Side-chain swaps in a minibinder designed against FliT

The target is FliT, a flagellar protein from Gammaproteobacteria. The site is a helical surface on which aromatic and aliphatic side chains lie among charged and polar ones.

Target sequence: MSVHSISNAIRTLEDLLNGLDQAYWEANSLDRKDFFYDLISALHAELSELNKLSVQDHHLAYESVTEEFRAVRPKLSRLRKLVDDFALRSTTAARLENLINQTLVLMGRNSTAP

Starting binder sequence: SKKFVIFKAIYIIEMRPDISLEEILEIARDEIERDGLDVEFIERVIRKHYELLKAGKPEEVYRVYKEALRQ

Modelled complex:
């Protein structure tokens, strides 16, 4: 079990956002682009709130701050399980799977969020 | 942020092919001003993306998008 700081969360979410951005451009259908955009929008909302915090607080333990981000957990889980079905380049798919795993840990993978 | 404002505009144009340039610029303007971004620069970038998407040049859109993020 690892404790994740706000600083680590920002880095992980920024990396995931970059990976999702690449997946959007690689997507071959509007449905897939729309799916990736929903995730990107939620991550952007969360990062926007985290970046408002004082740098002095970045060492503190991370907890999700936006309902928008918490609400996309099922879509992240679906993407992780079905990443190969989204017809992405293999390097994009592998990167996303790894970053999604890290993100789900940040979100309290074993807890049931309301 | 500059990146998300531009990206959102691209997304909207792709999902709403009937949207006019005036309409997309109006949608973006509130976010541009709220974020303190350079209105003239960002609107110029959005116009460029709109023209490329309507011309059916998505590969060029990606290149222009990445270059705009560097400025």
């Amino acid at each position: 079990m690892s404790v994740h700081s706000i600083s680590n969360a920002i880095r992980t979410l920024e990396d995931l956002l970059n990976g999702l951005d690449q997946a959007y451009w690689e997507a071959n259908s509007l449905d897939r682009k729309d799916f990736f955009y929903d995730l990107i929008s939620a991550l952007h909302a969360e990062l926007s709130e985290l970046n408002k915090l004082s740098v002095q607080d970045h060492h503190l333990a991370y907890e999700s701050v936006t309902e928008e981000f918490r609400a996309v957990r099922p879509k992240l889980s679906r993407l992780r399980k079905l990443v190969d079905d989204f017809a992405l380049r293999s390097t994009t798919a592998a990167r996303l799977e790894n970053l999604i795993n890290q993100t789900l840990v940040l979100m309290g993978r074993n807890s049931t969020a309301p | 942020s500059k990146k998300f404002v531009i990206f959102k505009a691209i997304y909207i144009i792709e999902m709403r092919p009937d949207i006019s340039l005036e309409e997309i610029l109006e949608i973006a303007r509130d976010e541009i001003e709220r974020d303190g971004l350079d209105v003239e620069f960002i609107e110029r970038v959005i116009r460029k993306h709109y023209e490329l998407l309507k011309a059916g040049k998505p590969e060029e859109v990606y290149r222009v998008y990445k270059e705009a993020l560097r400025q």

All structures here are predicted, and all changes in binding are computed from those interfaces rather than measured.

The 71-residue binder starts with helices 1 and 4 facing FliT. On helix 1, F4, F7, I10, Y11, E14 and M15 cover a strip that includes target Y24, W25, L30, Y37, I40 and H44. On helix 4, V61, Y62 and Y65 gather around target W25. Each design is made from, and compared with, the best so far, called the template.

The first design, E14H+V61A, is computed to be favorable and becomes the template. Binder H14 keeps the glutamate's hydrogen bond to target Y24 and trades contact with K33 for packing against Y24 and W25. The smaller A61 lets go of target W25, which now meets binder H49. A histidine ring may suit these aromatic neighbors better than a carboxylate, but either swap could account for the gain.

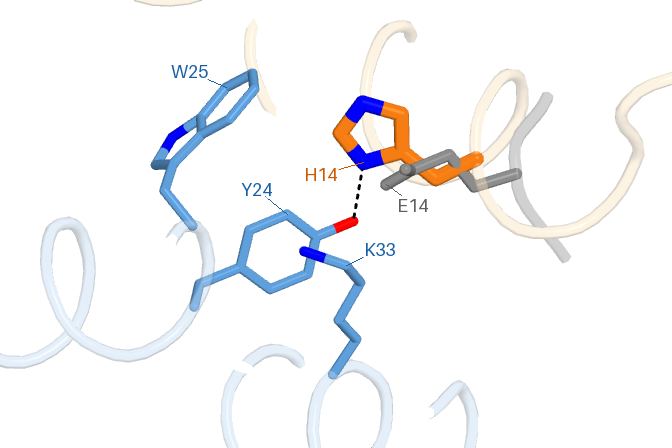
The E14H swap, with the old side chain in gray, the new one in orange, and target Y24, W25 and K33 in blue. The close-ups each come from a single predicted structure, whose polar contacts are dashed; the discussion ignores those that don't recur across predictions.

K3E+H14E+K66R is computed to be unfavorable. The restored glutamate at binder position 14 still hydrogen-bonds and packs with target Y24 but loses W25. Binder E3 only grazes target H44, as the lysine did. On helix 4, R66 gains a salt bridge to target D21, which is not enough to make the combination an improvement.

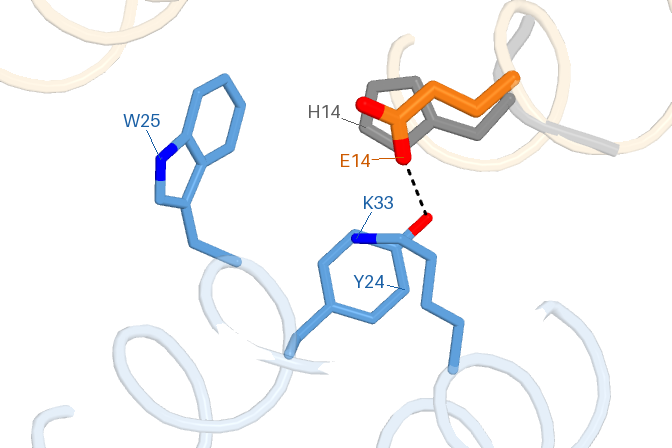
The H14E swap beside target Y24, W25 and K33.

For F4H+Y11M+Y65K, the computed effect is strongly unfavorable. The binder cannot be placed reliably, so its new contacts are unknown. In the template, F4 rests on target Y37, S41 and H44, while binder Y11 and Y65 combine ring packing with hydrogen bonds to target D34 and D21, respectively. Losing both tyrosines is a plausible cause, although the swaps are not separated.

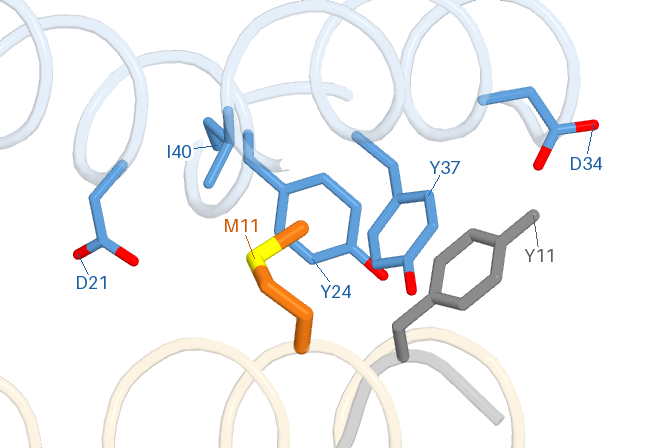
The Y11M swap with target D21, Y24, D34, Y37 and I40.

F7I alone is computed to be strongly unfavorable and leaves the binding position uncertain. The template's phenylalanine lies against target Y24, Y37 and I40. Isoleucine is also hydrophobic, but shorter and branched, which suggests that this patch needs the reach and flat face of a ring.

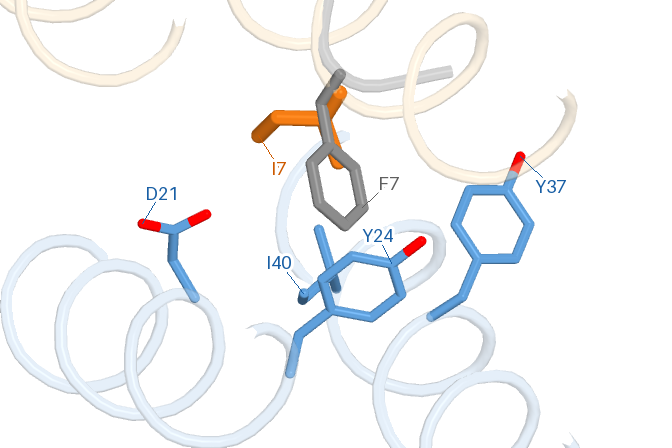
The F7I swap near target D21, Y24, Y37 and I40.

H49L, on helix 3, is computed to be favorable and is carried forward. The histidine touched target W25, whereas the leucine makes no lasting contact with FliT. Elsewhere, binder K3 regains a hydrogen bond to target N18, binder F4 regains contact with target I40, and binder H14 shifts from target W25 to K33. The benefit may therefore be indirect, through better seating of helix 1.

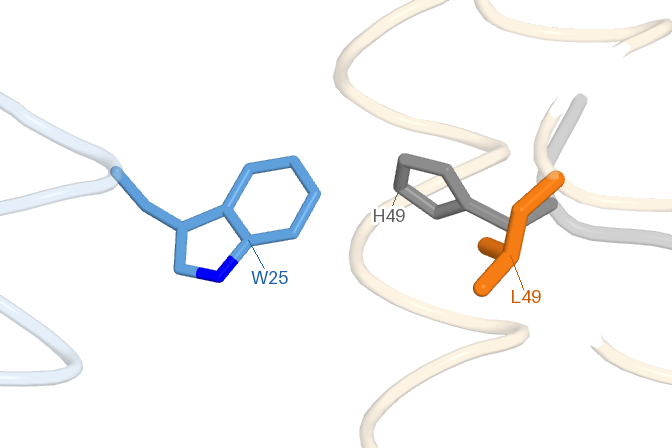
The H49L swap and target W25.

With Y11L, the computed change is strongly unfavorable, and no dependable arrangement of the complex emerges. The binder's tyrosine lay against target Y24 and Y37 and hydrogen-bonded to D34. Leucine has neither ring nor hydroxyl, so hydrophobic bulk alone appears insufficient where the aromatic patch meets an acidic residue.

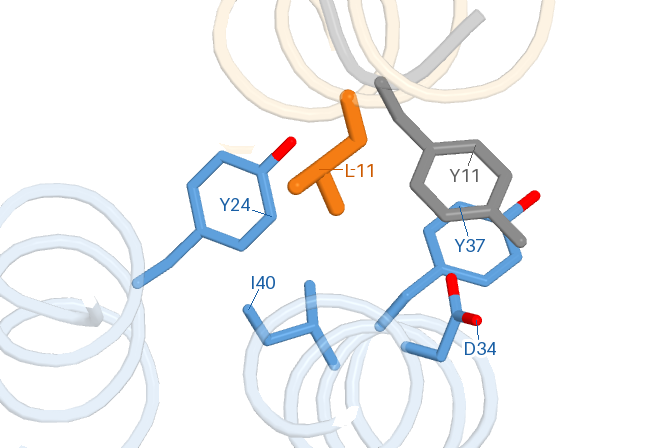
The Y11L swap with target Y24, D34, Y37 and I40.

H14I+Y62P+K66H is computed to be unfavorable by a wide margin. Binder I14 cannot keep the histidine's hydrogen bond to target Y24 and only brushes Y24 and L30. Binder P62 still touches target W25, and H66 stays at the fringe of the interface. The lost hydrogen bond could be responsible, as could proline's tendency to distort a helix.

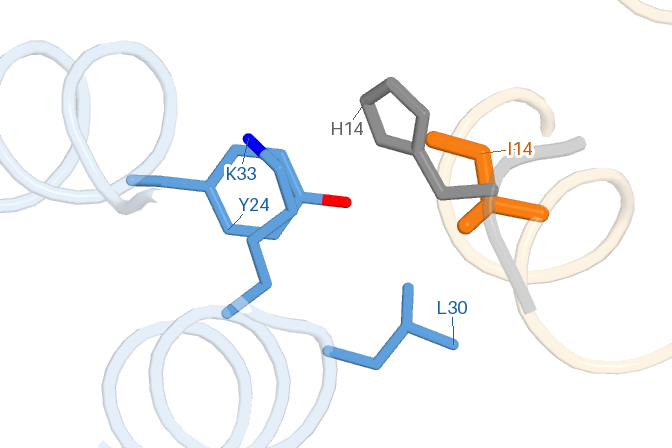
The H14I swap beside target Y24, L30 and K33.

S1N+F7Y+Y65V has a strongly unfavorable computed effect. With its added hydroxyl, the ring at binder position 7 leaves target Y24, Y37 and I40 for D21 and W25, hydrogen-bonding to the latter. Binder V65 still meets target W25 but loses the hydrogen bond to D21, while position 1 remains peripheral. The displaced ring and the shortened side chain at 65 are both likely costs.

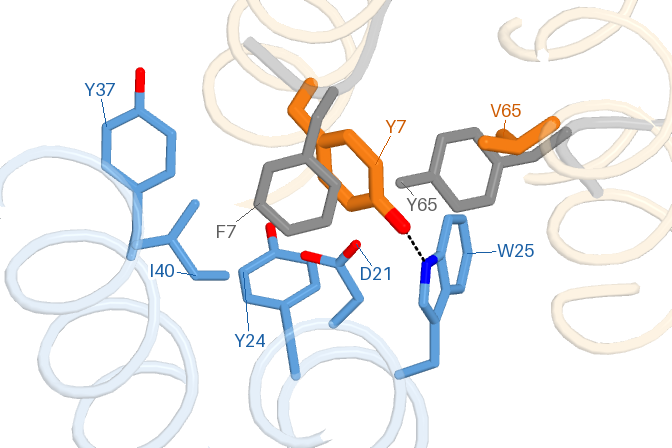
The F7Y and Y65V swaps with target D21, Y24, W25, Y37 and I40.

Y11M+Y65I is computed to be strongly unfavorable, with no trustworthy placement of the binder. Both new side chains are nonpolar, and neither can reproduce the tyrosines' hydrogen bonds to target D34 and D21. Given the result for Y11L, the change at binder position 11 might explain this by itself.

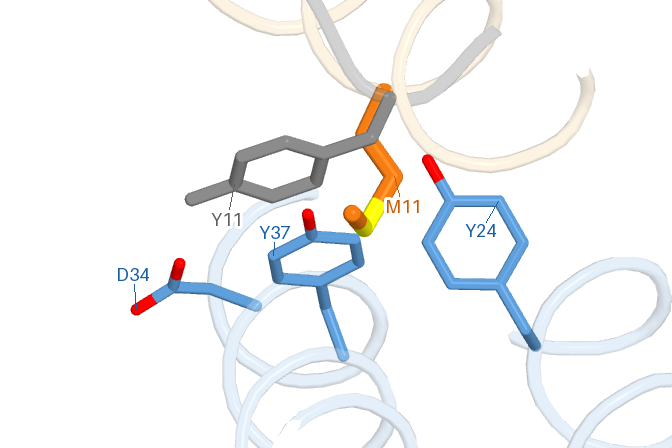
The Y11M swap, laid onto the earlier design's pose, with target Y24, D34 and Y37.

K3Q+F4K+Y62R is computed to be favorable, making it the new template. Binder R62 keeps the contact with target W25 and adds a hydrogen bond to Q22, consistent with arginine's long stem and polar tip. Binder K4 retains only target H44 among the phenylalanine's partners, and Q3 gives up the hydrogen bond to target N18. No single swap can be credited, but a ring at position 4 is evidently dispensable here.

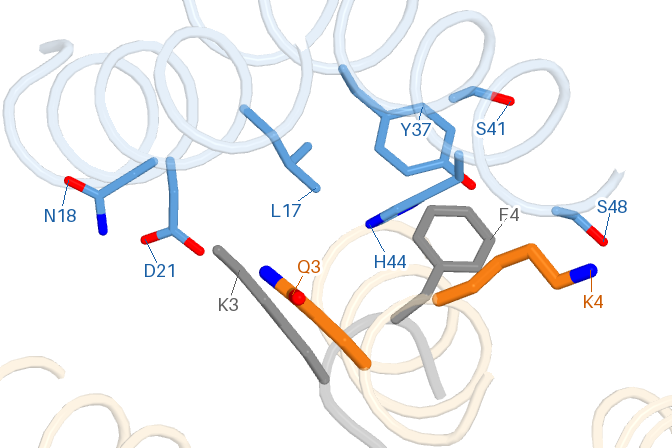
The F4K and K3Q swaps with target L17, N18, D21, Y37, S41, H44 and S48.

The computed effect of I10R is strongly unfavorable, and the binder's position becomes unclear. In the template, this helix 1 isoleucine sits against target W25. A long, charged side chain probably fits poorly in a space suited to a compact, nonpolar one, even though arginine is accepted beside the same tryptophan at binder position 62.

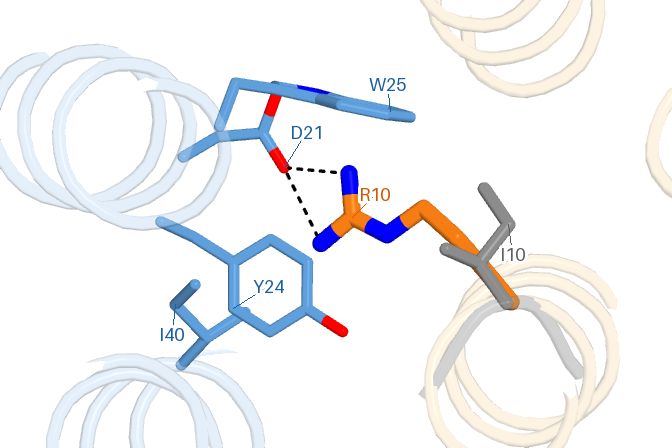
The I10R swap near target D21, Y24, W25 and I40.

K4M+R62Q is computed to be roughly neutral, so the template stands. Binder M4 extends its packing from target H44 to Y37 and S41, with no net benefit to the design. Binder Q62 reproduces arginine's contacts with target Q22 and W25, suggesting that a positive charge is not required there.

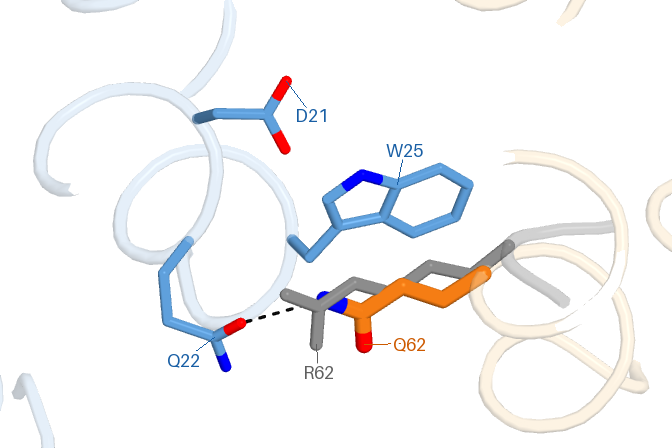
The R62Q swap beside target D21, Q22 and W25.

Q3R makes essentially no computed difference and is not kept. Where the binder's glutamine only skimmed the surface, arginine lies against target L17 and H44, hydrogen-bonds to N18 and forms a salt bridge with D21. The contacts do not explain the lack of gain.

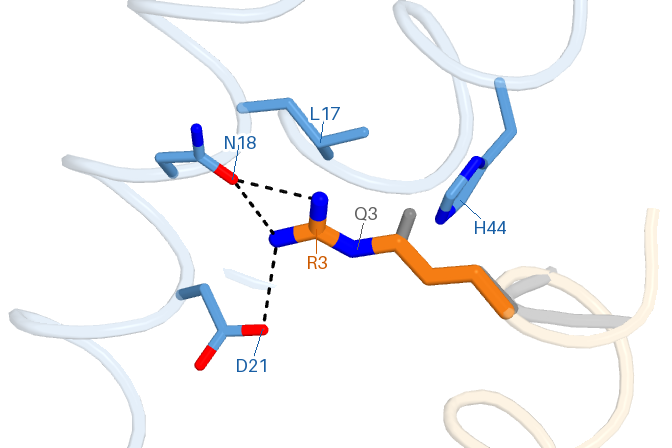
The Q3R swap with target L17, N18, D21 and H44.

F7I+Y11E+M15H is computed to be strongly unfavorable. Binder I7 no longer reaches target I40. Binder E11 hydrogen-bonds to target Y24 but brings a negative charge close to D34, the tyrosine's former partner. Binder H15 loses target K33 and gains a hydrogen bond to D34. Charge repulsion and reduced packing probably outweigh the new bonds.

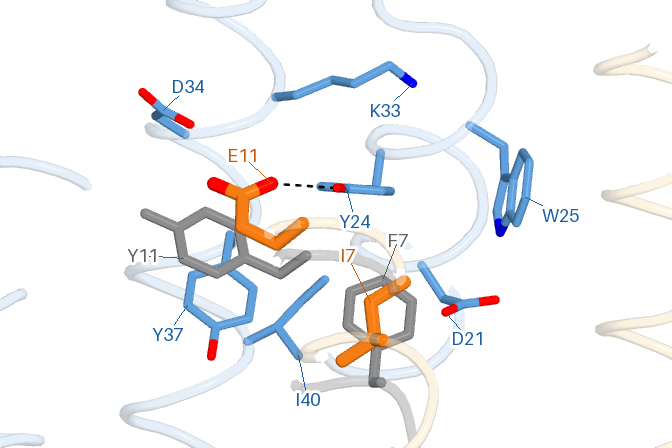
The F7I and Y11E swaps with target D21, Y24, W25, K33, D34, Y37 and I40.

For Y11T+M15Y+R62T, the computed outcome is strongly unfavorable, and the complex is too uncertain for contacts to be read. The threonines are probably too short to replace binder Y11 against target D34 and Y37, or binder R62 against target Q22 and W25. The effect of the bulkier residue at position 15 cannot be separated from theirs.

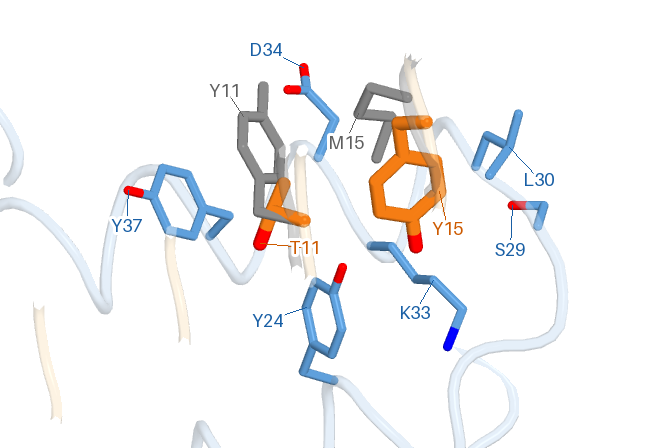
The M15Y and Y11T swaps, laid onto the earlier design's pose, with target Y24, S29, L30, K33, D34 and Y37.

M15Q is computed to be about neutral, leaving the template unchanged. The binder's methionine lay across target L30, K33 and D34, whereas glutamine hydrogen-bonds to the backbone of L30. The polar contact appears to compensate for the lost packing.

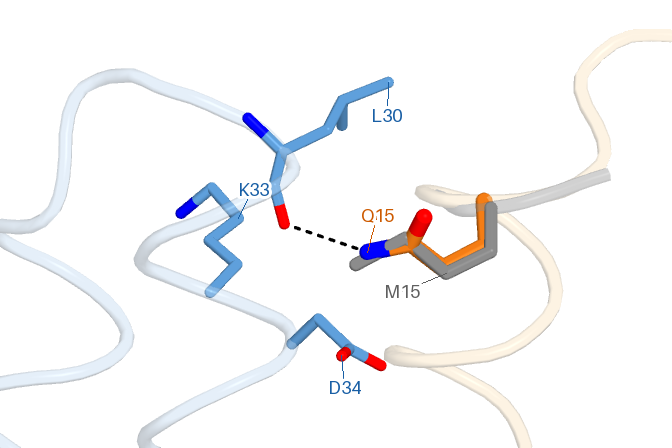
The M15Q swap beside target L30, K33 and D34.

The best design overall carries K3Q+F4K+E14H+H49L+V61A+Y62R. It is computed to be far more favorable than the starting binder, and its interface is predicted with confidence.

Final binder sequence: SKQKVIFKAIYIIHMRPDISLEEILEIARDEIERDGLDVEFIERVIRKLYELLKAGKPEEARRVYKEALRQ

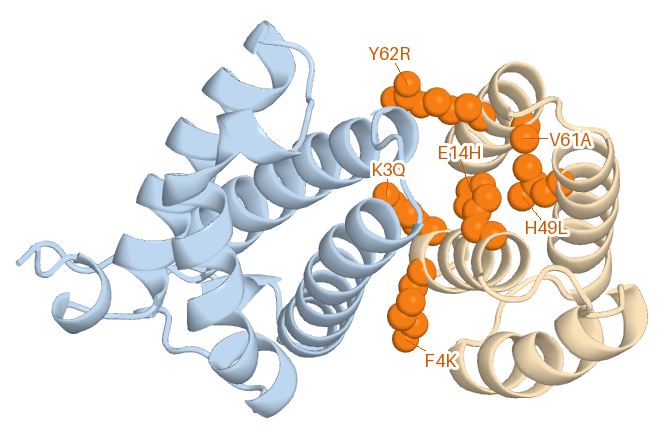
The whole final complex, with the target in pale blue, the binder in pale orange, and side chains that differ from the start as orange spheres.

The predictions favor a binder whose helix 1 places phenylalanine at position 7 against target Y24, Y37 and I40, a compact hydrophobic residue at 10 against target W25, and tyrosine at 11 against target Y37 and D34. Single swaps support the importance of each. Combined swaps, which are weaker evidence, point to histidine at 14 bonding to target Y24, tyrosine at 65 bonding to target D21, and a long polar side chain at 62 spanning target W25 and Q22. Leucine is preferred to histidine at binder position 49, while positions 3, 4 and 15 accept some variety, and extra contacts there need not improve predicted binding. The predictions argue against isoleucine or tyrosine at 7, arginine at 10, and aliphatic, small or acidic residues at 11, and more tentatively against proline at 62 or the loss of the hydrogen-bonding rings at 14 and 65.